Target, a leucine-rich repeat protein from Planctomycetia: MSIELKESGFYEWHDNWEKVPAVGVESQRVDECLAHYHRHGFRGLFGHPSFGFTQDNLDFLAHATNARWLWFWDISLRNADPIYELTGLEYLGIHPKRPGIDFSRFKILSTVINHWIKADRGISASTITEYHLWHYKPTSKSFAGLEIPAGVERLELYWANPMTLAGLPVMTKLKVLQIHRCRNLQDLSELPRIAPNLKKLLTTTSSKIDATEGVLNHPKLKEALIDGKCVVGSGG

Starting design, a 76-residue minibinder: GKFKEIFIKIFTDIDKELDKALDKIEKEHDKNPDDKDISTAYRLFQLAFYRNNQLQSAFYDILSELEDDEDDDDDE

Here is the predicted structure of the unmutated complex.
Amino acid sequence: MSIELKESGFYEWHDNWEKVPAVGVESQRVDECLAHYHRHGFRGLFGHPSFGFTQDNLDFLAHATNARWLWFWDISLRNADPIYELTGLEYLGIHPKRPGIDFSRFKILSTVINHWIKADRGISASTITEYHLWHYKPTSKSFAGLEIPAGVERLELYWANPMTLAGLPVMTKLKVLQIHRCRNLQDLSELPRIAPNLKKLLTTTSSKIDATEGVLNHPKLKEALIDGKCVVGSGG
Amino acid sequence: GKFKEIFIKIFTDIDKELDKALDKIEKEHDKNPDDKDISTAYRLFQLAFYRNNQLQSAFYDILSELEDDEDDDDDE
């Protein structure tokens, strides 16, 4: 899983989880990156300041409307609207600073890595099935009001500040829940209500979790690894 | 069995070290929110933590599948 500067002189990422080969966009030579993208049949684009992406827009996407995979991280955008022209987009990560996105405008978007941005909308009505959410830290310290994709099958929470799962909607299709560095989370008693068909639970660096309620009595949970302890499922 | 337990311990130890590093850099970032070097280090550690957990999840899934196969008694 590595980004490589190839002999061609372009950054490429072939072994991403989705296995969609991607070209790094360098702001000083965007046109060359896009020519490389098209010439070699790439369907992914990525960007980061360490790989030369330093601009505040994604206007070049007008010339890459067949992109299926986008990940631009540690960036700051004034405008991300060109993403809506990508009718085949399946994977999207744009964070941490950008205008709000209407996630309901995508036809087949399935995987999103998102830094919580209050202005985002349309998430519950979206096609997203795998949702990775970073830094959900409302002043209420509650999940009440957080939009979750209605069809979510895999939810990963990183650096969320709520103390309980209360307020999360019922996620009938959720099969996998992961909770990482959610240092305030204590009580999982809502788990059977919000995730009645959950199969796997993994938590790390969330040492306050008391897994007695909601985990041991869960009707369908097959595996639960809670901060290094196998709580549900045999040791193998 | 034993491979799964070994990797769980390895990842637990890695999680602890990443947690300590994140605690330190978060405190420095809180004190110096406009410092570019501190902000860059903060974001790099967040990404490292994220990717480590993605790798841990993948290894855990693989190890669980291997132990399901080991239920077929593979004494040597």

The binder lays two helices across the target's strands and adjoining loops. Helix 2 covers an aromatic surface that includes the target's Trp71, Trp73, Trp134 and Tyr158, while helix 1 passes its Arg181 and Arg183. All structures and binding effects described here are computed, not measured.

Trial 1 is K4E/D15L/F49Y/Y50H. The binder's Lys4 grazes the target and Asp15 rests on target Thr204. Phe49 packs against the target's Tyr158, Trp159, His180, Arg181 and Thr205, while Tyr50 lies among its Trp71, Ile113, Trp134 and Tyr158 and hydrogen-bonds to its His132. Predicted affinity is much lower. His50 keeps the hydrogen bond but misses Trp71, and Tyr49 trades packing on His180 for hydrogen bonds to the threonines. Poorer aromatic packing is plausible, though no mutation is isolated.

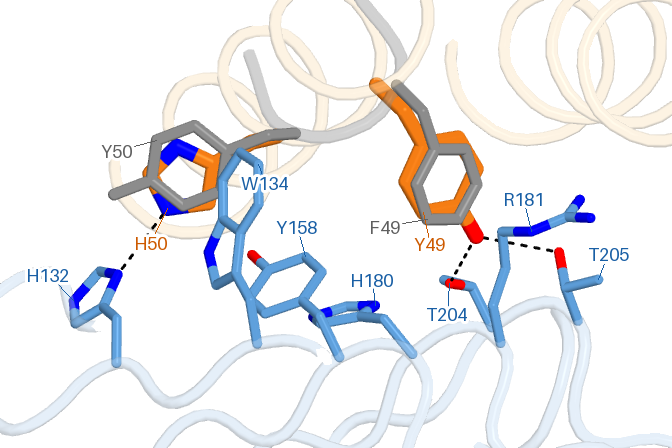
F49Y/Y50H near target His132, Trp134, Tyr158 and Thr204, with old side chains gray, new ones orange and target residues blue. Only one of the repeated predictions is pictured each time, with dashes for its possible hydrogen bonds; the text follows the consensus of the predictions, so the two can differ.

Trial 2, L22T/Y50F, alters a leucine lying against target Arg181 and removes the hydroxyl that Tyr50 offers to target His132. The modelled interaction gets far weaker. Thr22 still touches Arg181, but Phe50 loses both His132 and Trp71. This suggests that a ring alone is insufficient, although L22T may contribute.

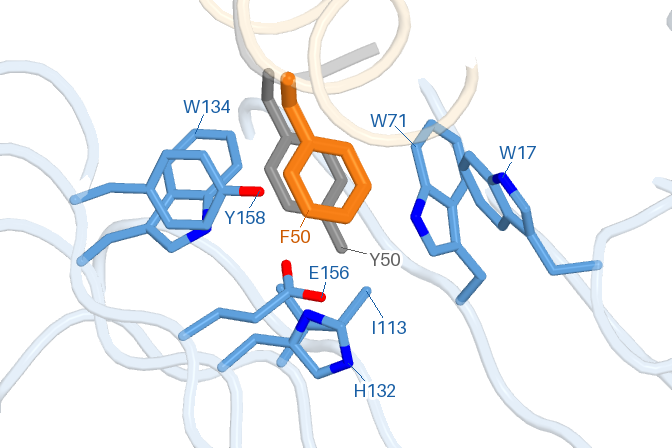
Y50F with target Trp71, Ile113, His132, Trp134 and Tyr158.

In trial 3, D23T/Q56E, the outgoing aspartate forms salt bridges with target Arg181 and Arg183, and the glutamine brushes target Leu202 and Thr204. Predicted affinity is essentially unchanged. Thr23 hydrogen-bonds to both arginines, apparently an adequate substitute for the charge, and Glu56 stays peripheral.

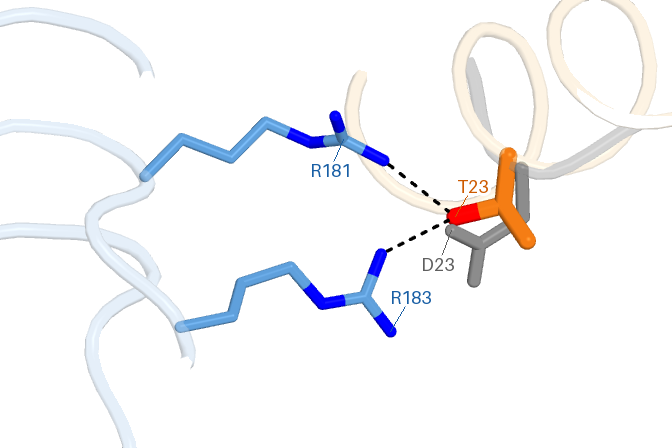
D23T beside target Arg181 and Arg183.

Trial 4, D15G/D68E, changes the aspartate on target Thr204 and another with no steady contact. It is predicted to impair binding. Gly15 only grazes target Thr205, and Glu68 remains free. Glycine gives up packing and may also destabilize helix 1.

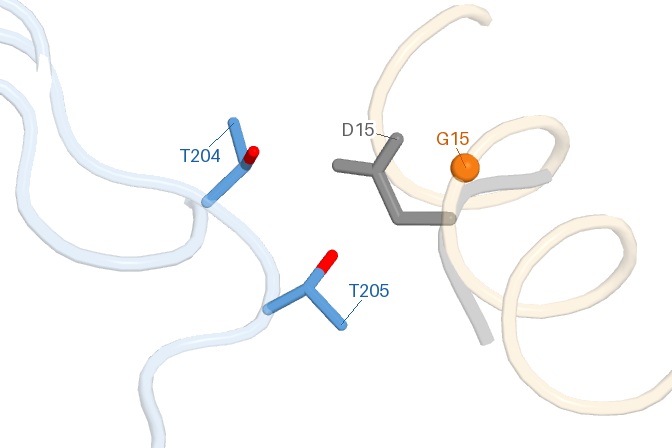
D15G near target Thr204 and Thr205.

Trial 5 is R43K/L47A/Y50Q/S64L. Besides Tyr50 in its aromatic pocket, it replaces Arg43, paired with target Asp74; Leu47, packed on target Trp71 and Trp73; and Ser64, just within reach of target Glu223. Predicted affinity falls steeply. The binder cannot be placed reliably, so its new contacts are unknown. Removing the tyrosine ring and a neighboring leucine together may leave too little to hold the aromatic surface.

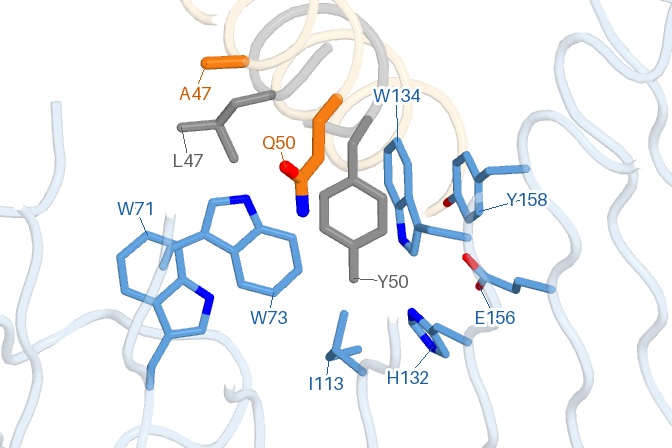
Y50Q/L47A with target Trp71, Trp73, His132 and Trp134.

Trial 6, L22V/S57W, changes the leucine on target Arg181 and a serine hydrogen-bonded to target Arg154 and Gln178. The modelled interaction is much weaker. Val22 retains its contact, while Trp57 spreads over the target's Gln178, His180, Leu202, Thr204 and Leu225 without the serine's hydrogen bonds. Binder Phe49 also loses Tyr158 and Thr205, so the bulky ring may be shifting the helix.

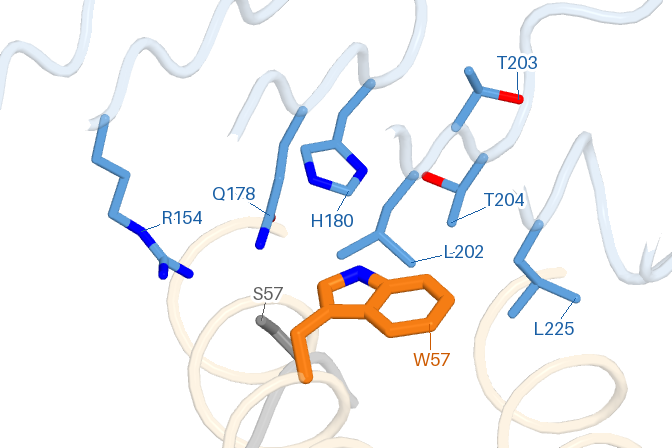
S57W among target Arg154, Gln178, His180, Leu202 and Leu225.

In trial 7, E26M/A58N/E67N/D68E, Glu26 starts out paired with target Arg181 and Glu67 touches target Gly236; the other two lack steady contacts. The set is predicted to impair binding severely. Met26 scarcely reaches Arg181, Asn67 lets go, and Asn58 meets target Trp17. The lost salt bridge is a likely cost, though the other mutations cannot be excluded.

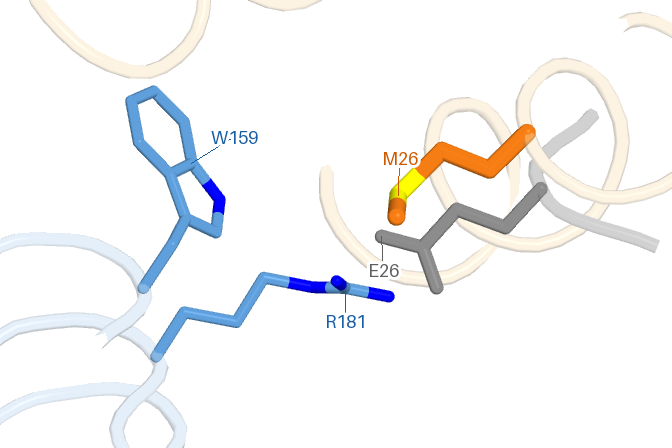
E26M near target Trp159 and Arg181.

Trial 8, I8H/S64N, replaces an isoleucine packed on target Leu225 and Gly228, and the serine near target Glu223. Predicted affinity is far lower. Asn64 gains a hydrogen bond to Glu223, but His8 keeps only Leu225. A polar ring probably suits this nonpolar patch less well than isoleucine.

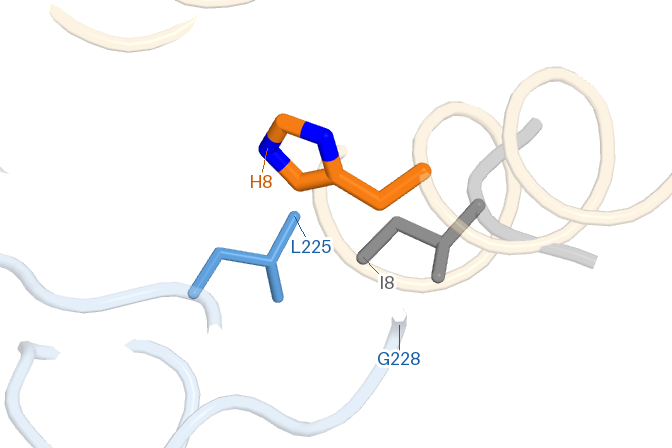
I8H against target Leu225 and Gly228.

Trial 9 is R43I/Q46E/S64N/D71E. Arg43 pairs with target Asp74, Gln46 hydrogen-bonds to target His135 and lies on target Trp159, Ser64 grazes target Glu223, and the binder's Asp71 has no steady partner. The set is predicted to improve binding and is carried forward as the best design so far. Ile43 packs on the target's Asp74 and Pro96, while Glu46 keeps the glutamine's contacts and adds target Trp134. Asn64 and Glu71 contribute little direct contact. Broader packing may outweigh the lost salt bridge, and the presence of S64N here points to I8H as the liability in trial 8.

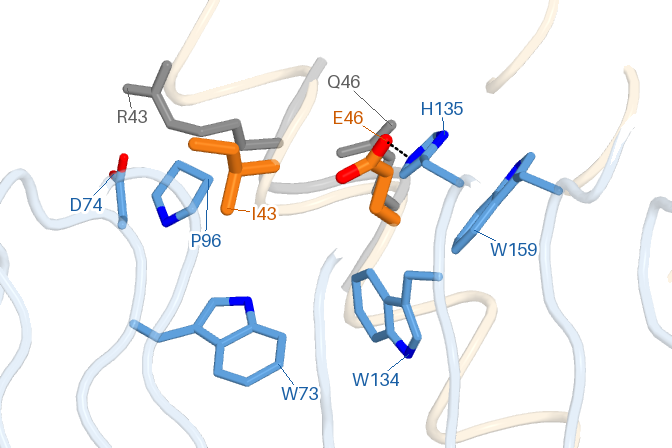
Q46E/R43I with target Asp74, Pro96, Trp134, His135 and Trp159.

Trial 10, T12S/L22A/E46V/L47N, changes the newly placed Glu46, the leucines on target Arg181 and on target Trp71 and Trp73, and a threonine skimming target Gly228. The modelled interaction weakens sharply. Val46 keeps only Trp134, Ser12 and Asn47 have no steady contacts, and Ala22 still reaches Arg181. Losing the His135 hydrogen bond while putting a polar group near the tryptophans could explain it.

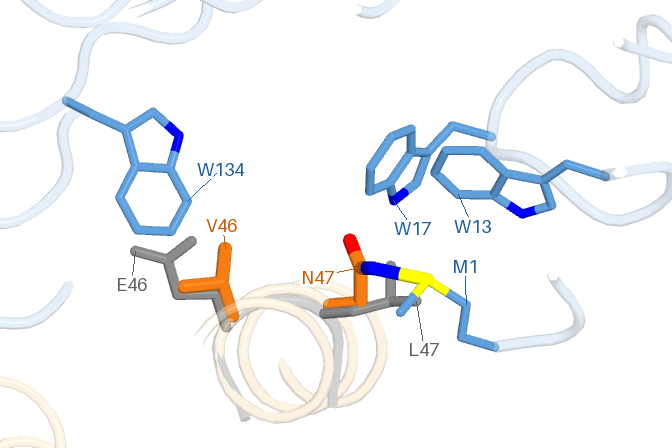
E46V/L47N near target Trp13, Trp17 and Trp134, with the old binder overlaid on the new pose.

Trial 11 is L47A/R51K/N53M/L55I. Leu47 sits on target Trp71 and Trp73, Asn53 hydrogen-bonds to target His180 and Thr204, and Arg51 and Leu55 lightly touch the region around target Trp17. Predicted affinity hardly moves, and the mutations are not kept. Ala47 and Lys51 make only glancing contacts, but Met53 packs on the target's Tyr158, His180 and Thr204, and Ile55 on Trp17. Either these gains offset the losses, or Leu47 matters less than its location suggests.

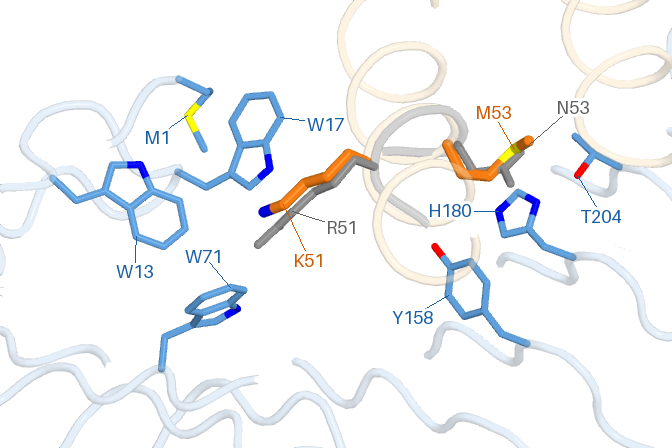
N53M/R51K with target Trp17, Trp71, Tyr158, His180 and Thr204.

Trial 12, K36R/N53Q, changes a lysine without a steady partner and the asparagine bonded to target His180 and Thr204. Predicted affinity is higher, making this the best design so far. Arg36 forms a salt bridge with target Asp74, which lost one with R43I. The longer Gln53 packs on target Tyr158 and His180 while still hydrogen-bonding to Thr204. Either mutation, or both, could supply the gain.

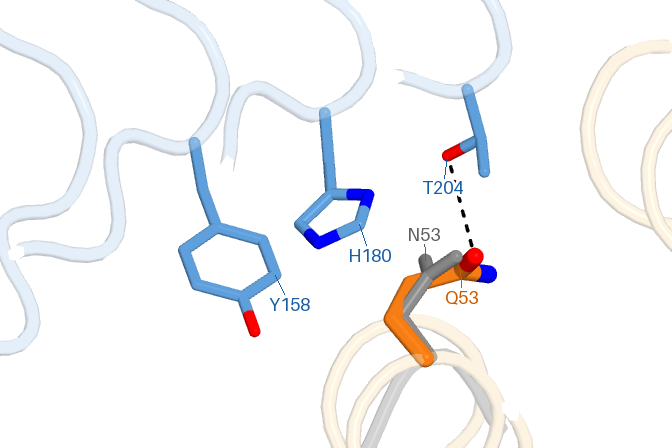
N53Q beside target Tyr158, His180 and Thr204.

Trial 13 is D19E/T40H/S57T/Y60H. Asp19 engages target Arg181 and Arg183, Thr40 hydrogen-bonds to target Asp74, Ser57 bonds to target Arg154 and Gln178, and Tyr60 covers target Leu202 and Leu225. The modelled interaction gets weaker. His40 preserves its bond, but Glu19 loses Arg183, Thr57 loses Arg154, and His60 loses Leu202. Side-chain size and shape seem to matter even where the chemistry is similar.

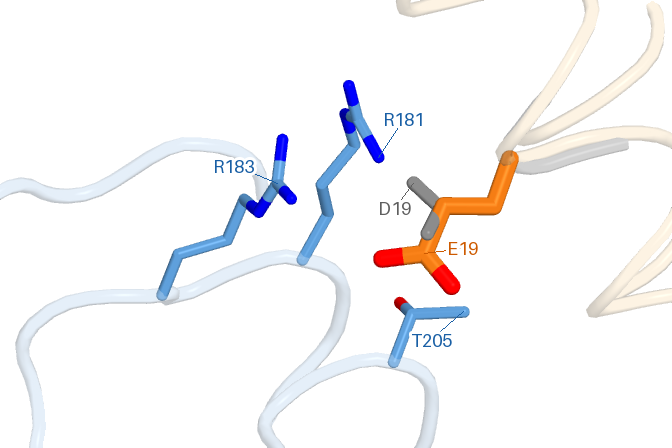
D19E with target Arg181, Arg183 and Thr205.

Trial 14, K4M/Q56K, replaces a lysine now paired with target Glu223 and a glutamine barely reaching target Thr204. It is predicted to impair binding. Lys56 packs on target Leu202 and hydrogen-bonds to Thr204, but Met4 has no steady contact. The lost salt bridge may outweigh those additions.

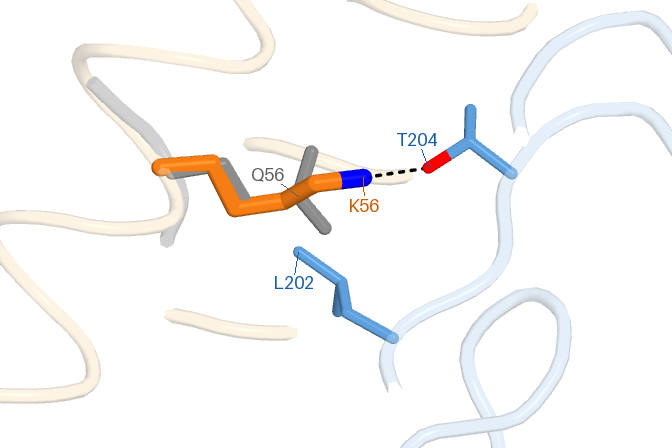
Q56K near target Leu202 and Thr204.

Trial 15, K20A/D23T, changes a lysine with no steady contact and the aspartate bridging target Arg181 and Arg183. Predicted affinity is about the same, so neither mutation is kept. Thr23 again hydrogen-bonds to both arginines, reinforcing the inference that this position needs no charge.

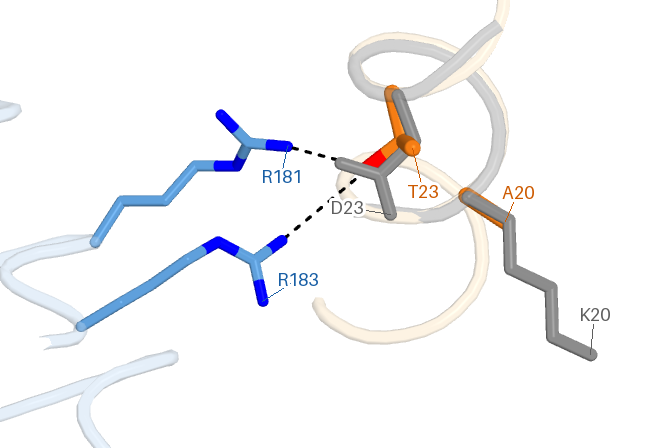
D23T/K20A with target Arg181 and Arg183.

The best design overall comes from trial 12 and carries K36R/R43I/Q46E/N53Q/S64N/D71E. Its interface is confidently modelled, and its predicted affinity is much higher than that of the starting design.

Final design: GKFKEIFIKIFTDIDKELDKALDKIEKEHDKNPDDRDISTAYILFELAFYRNQQLQSAFYDILNELEDDEEDDDDE

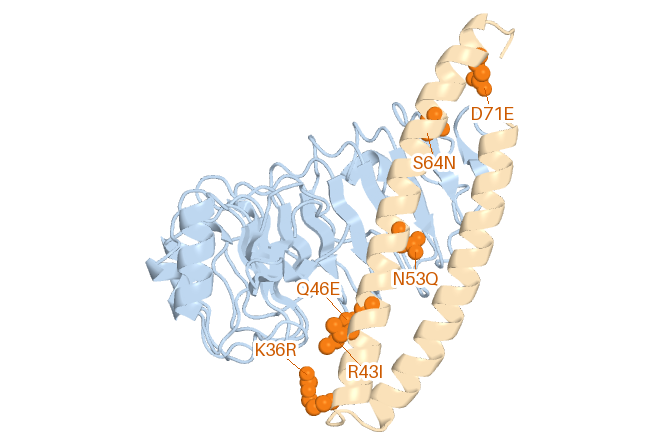
The final complex, with the target pale blue, the binder pale orange and side chains differing from the start as orange spheres.

The predictions favor a binder with Phe49 and Tyr50 on the target's aromatic surface, the tyrosine hydrogen-bonding to target His132. Around them, they favor Ile43 against target Pro96, Glu46 reaching target His135, Gln53 at target Tyr158 and Thr204, and a small polar Ser57 by target Arg154 and Gln178. The binder's Ile8 and Tyr60 cover the patch around target Leu225.

At the edges, the preferred design matches charges: its Asp19 and Glu26 meet target Arg181, Arg36 meets target Asp74, and Lys4 meets target Glu223. Binder position 23 accepts aspartate or threonine. Since mutations always came in groups, each assignment remains an inference, but the predictions argue against replacing Tyr50, shrinking Leu22, removing the charge at 4 or 26, or placing bulk at 57, glycine at 15 or a polar ring at 8.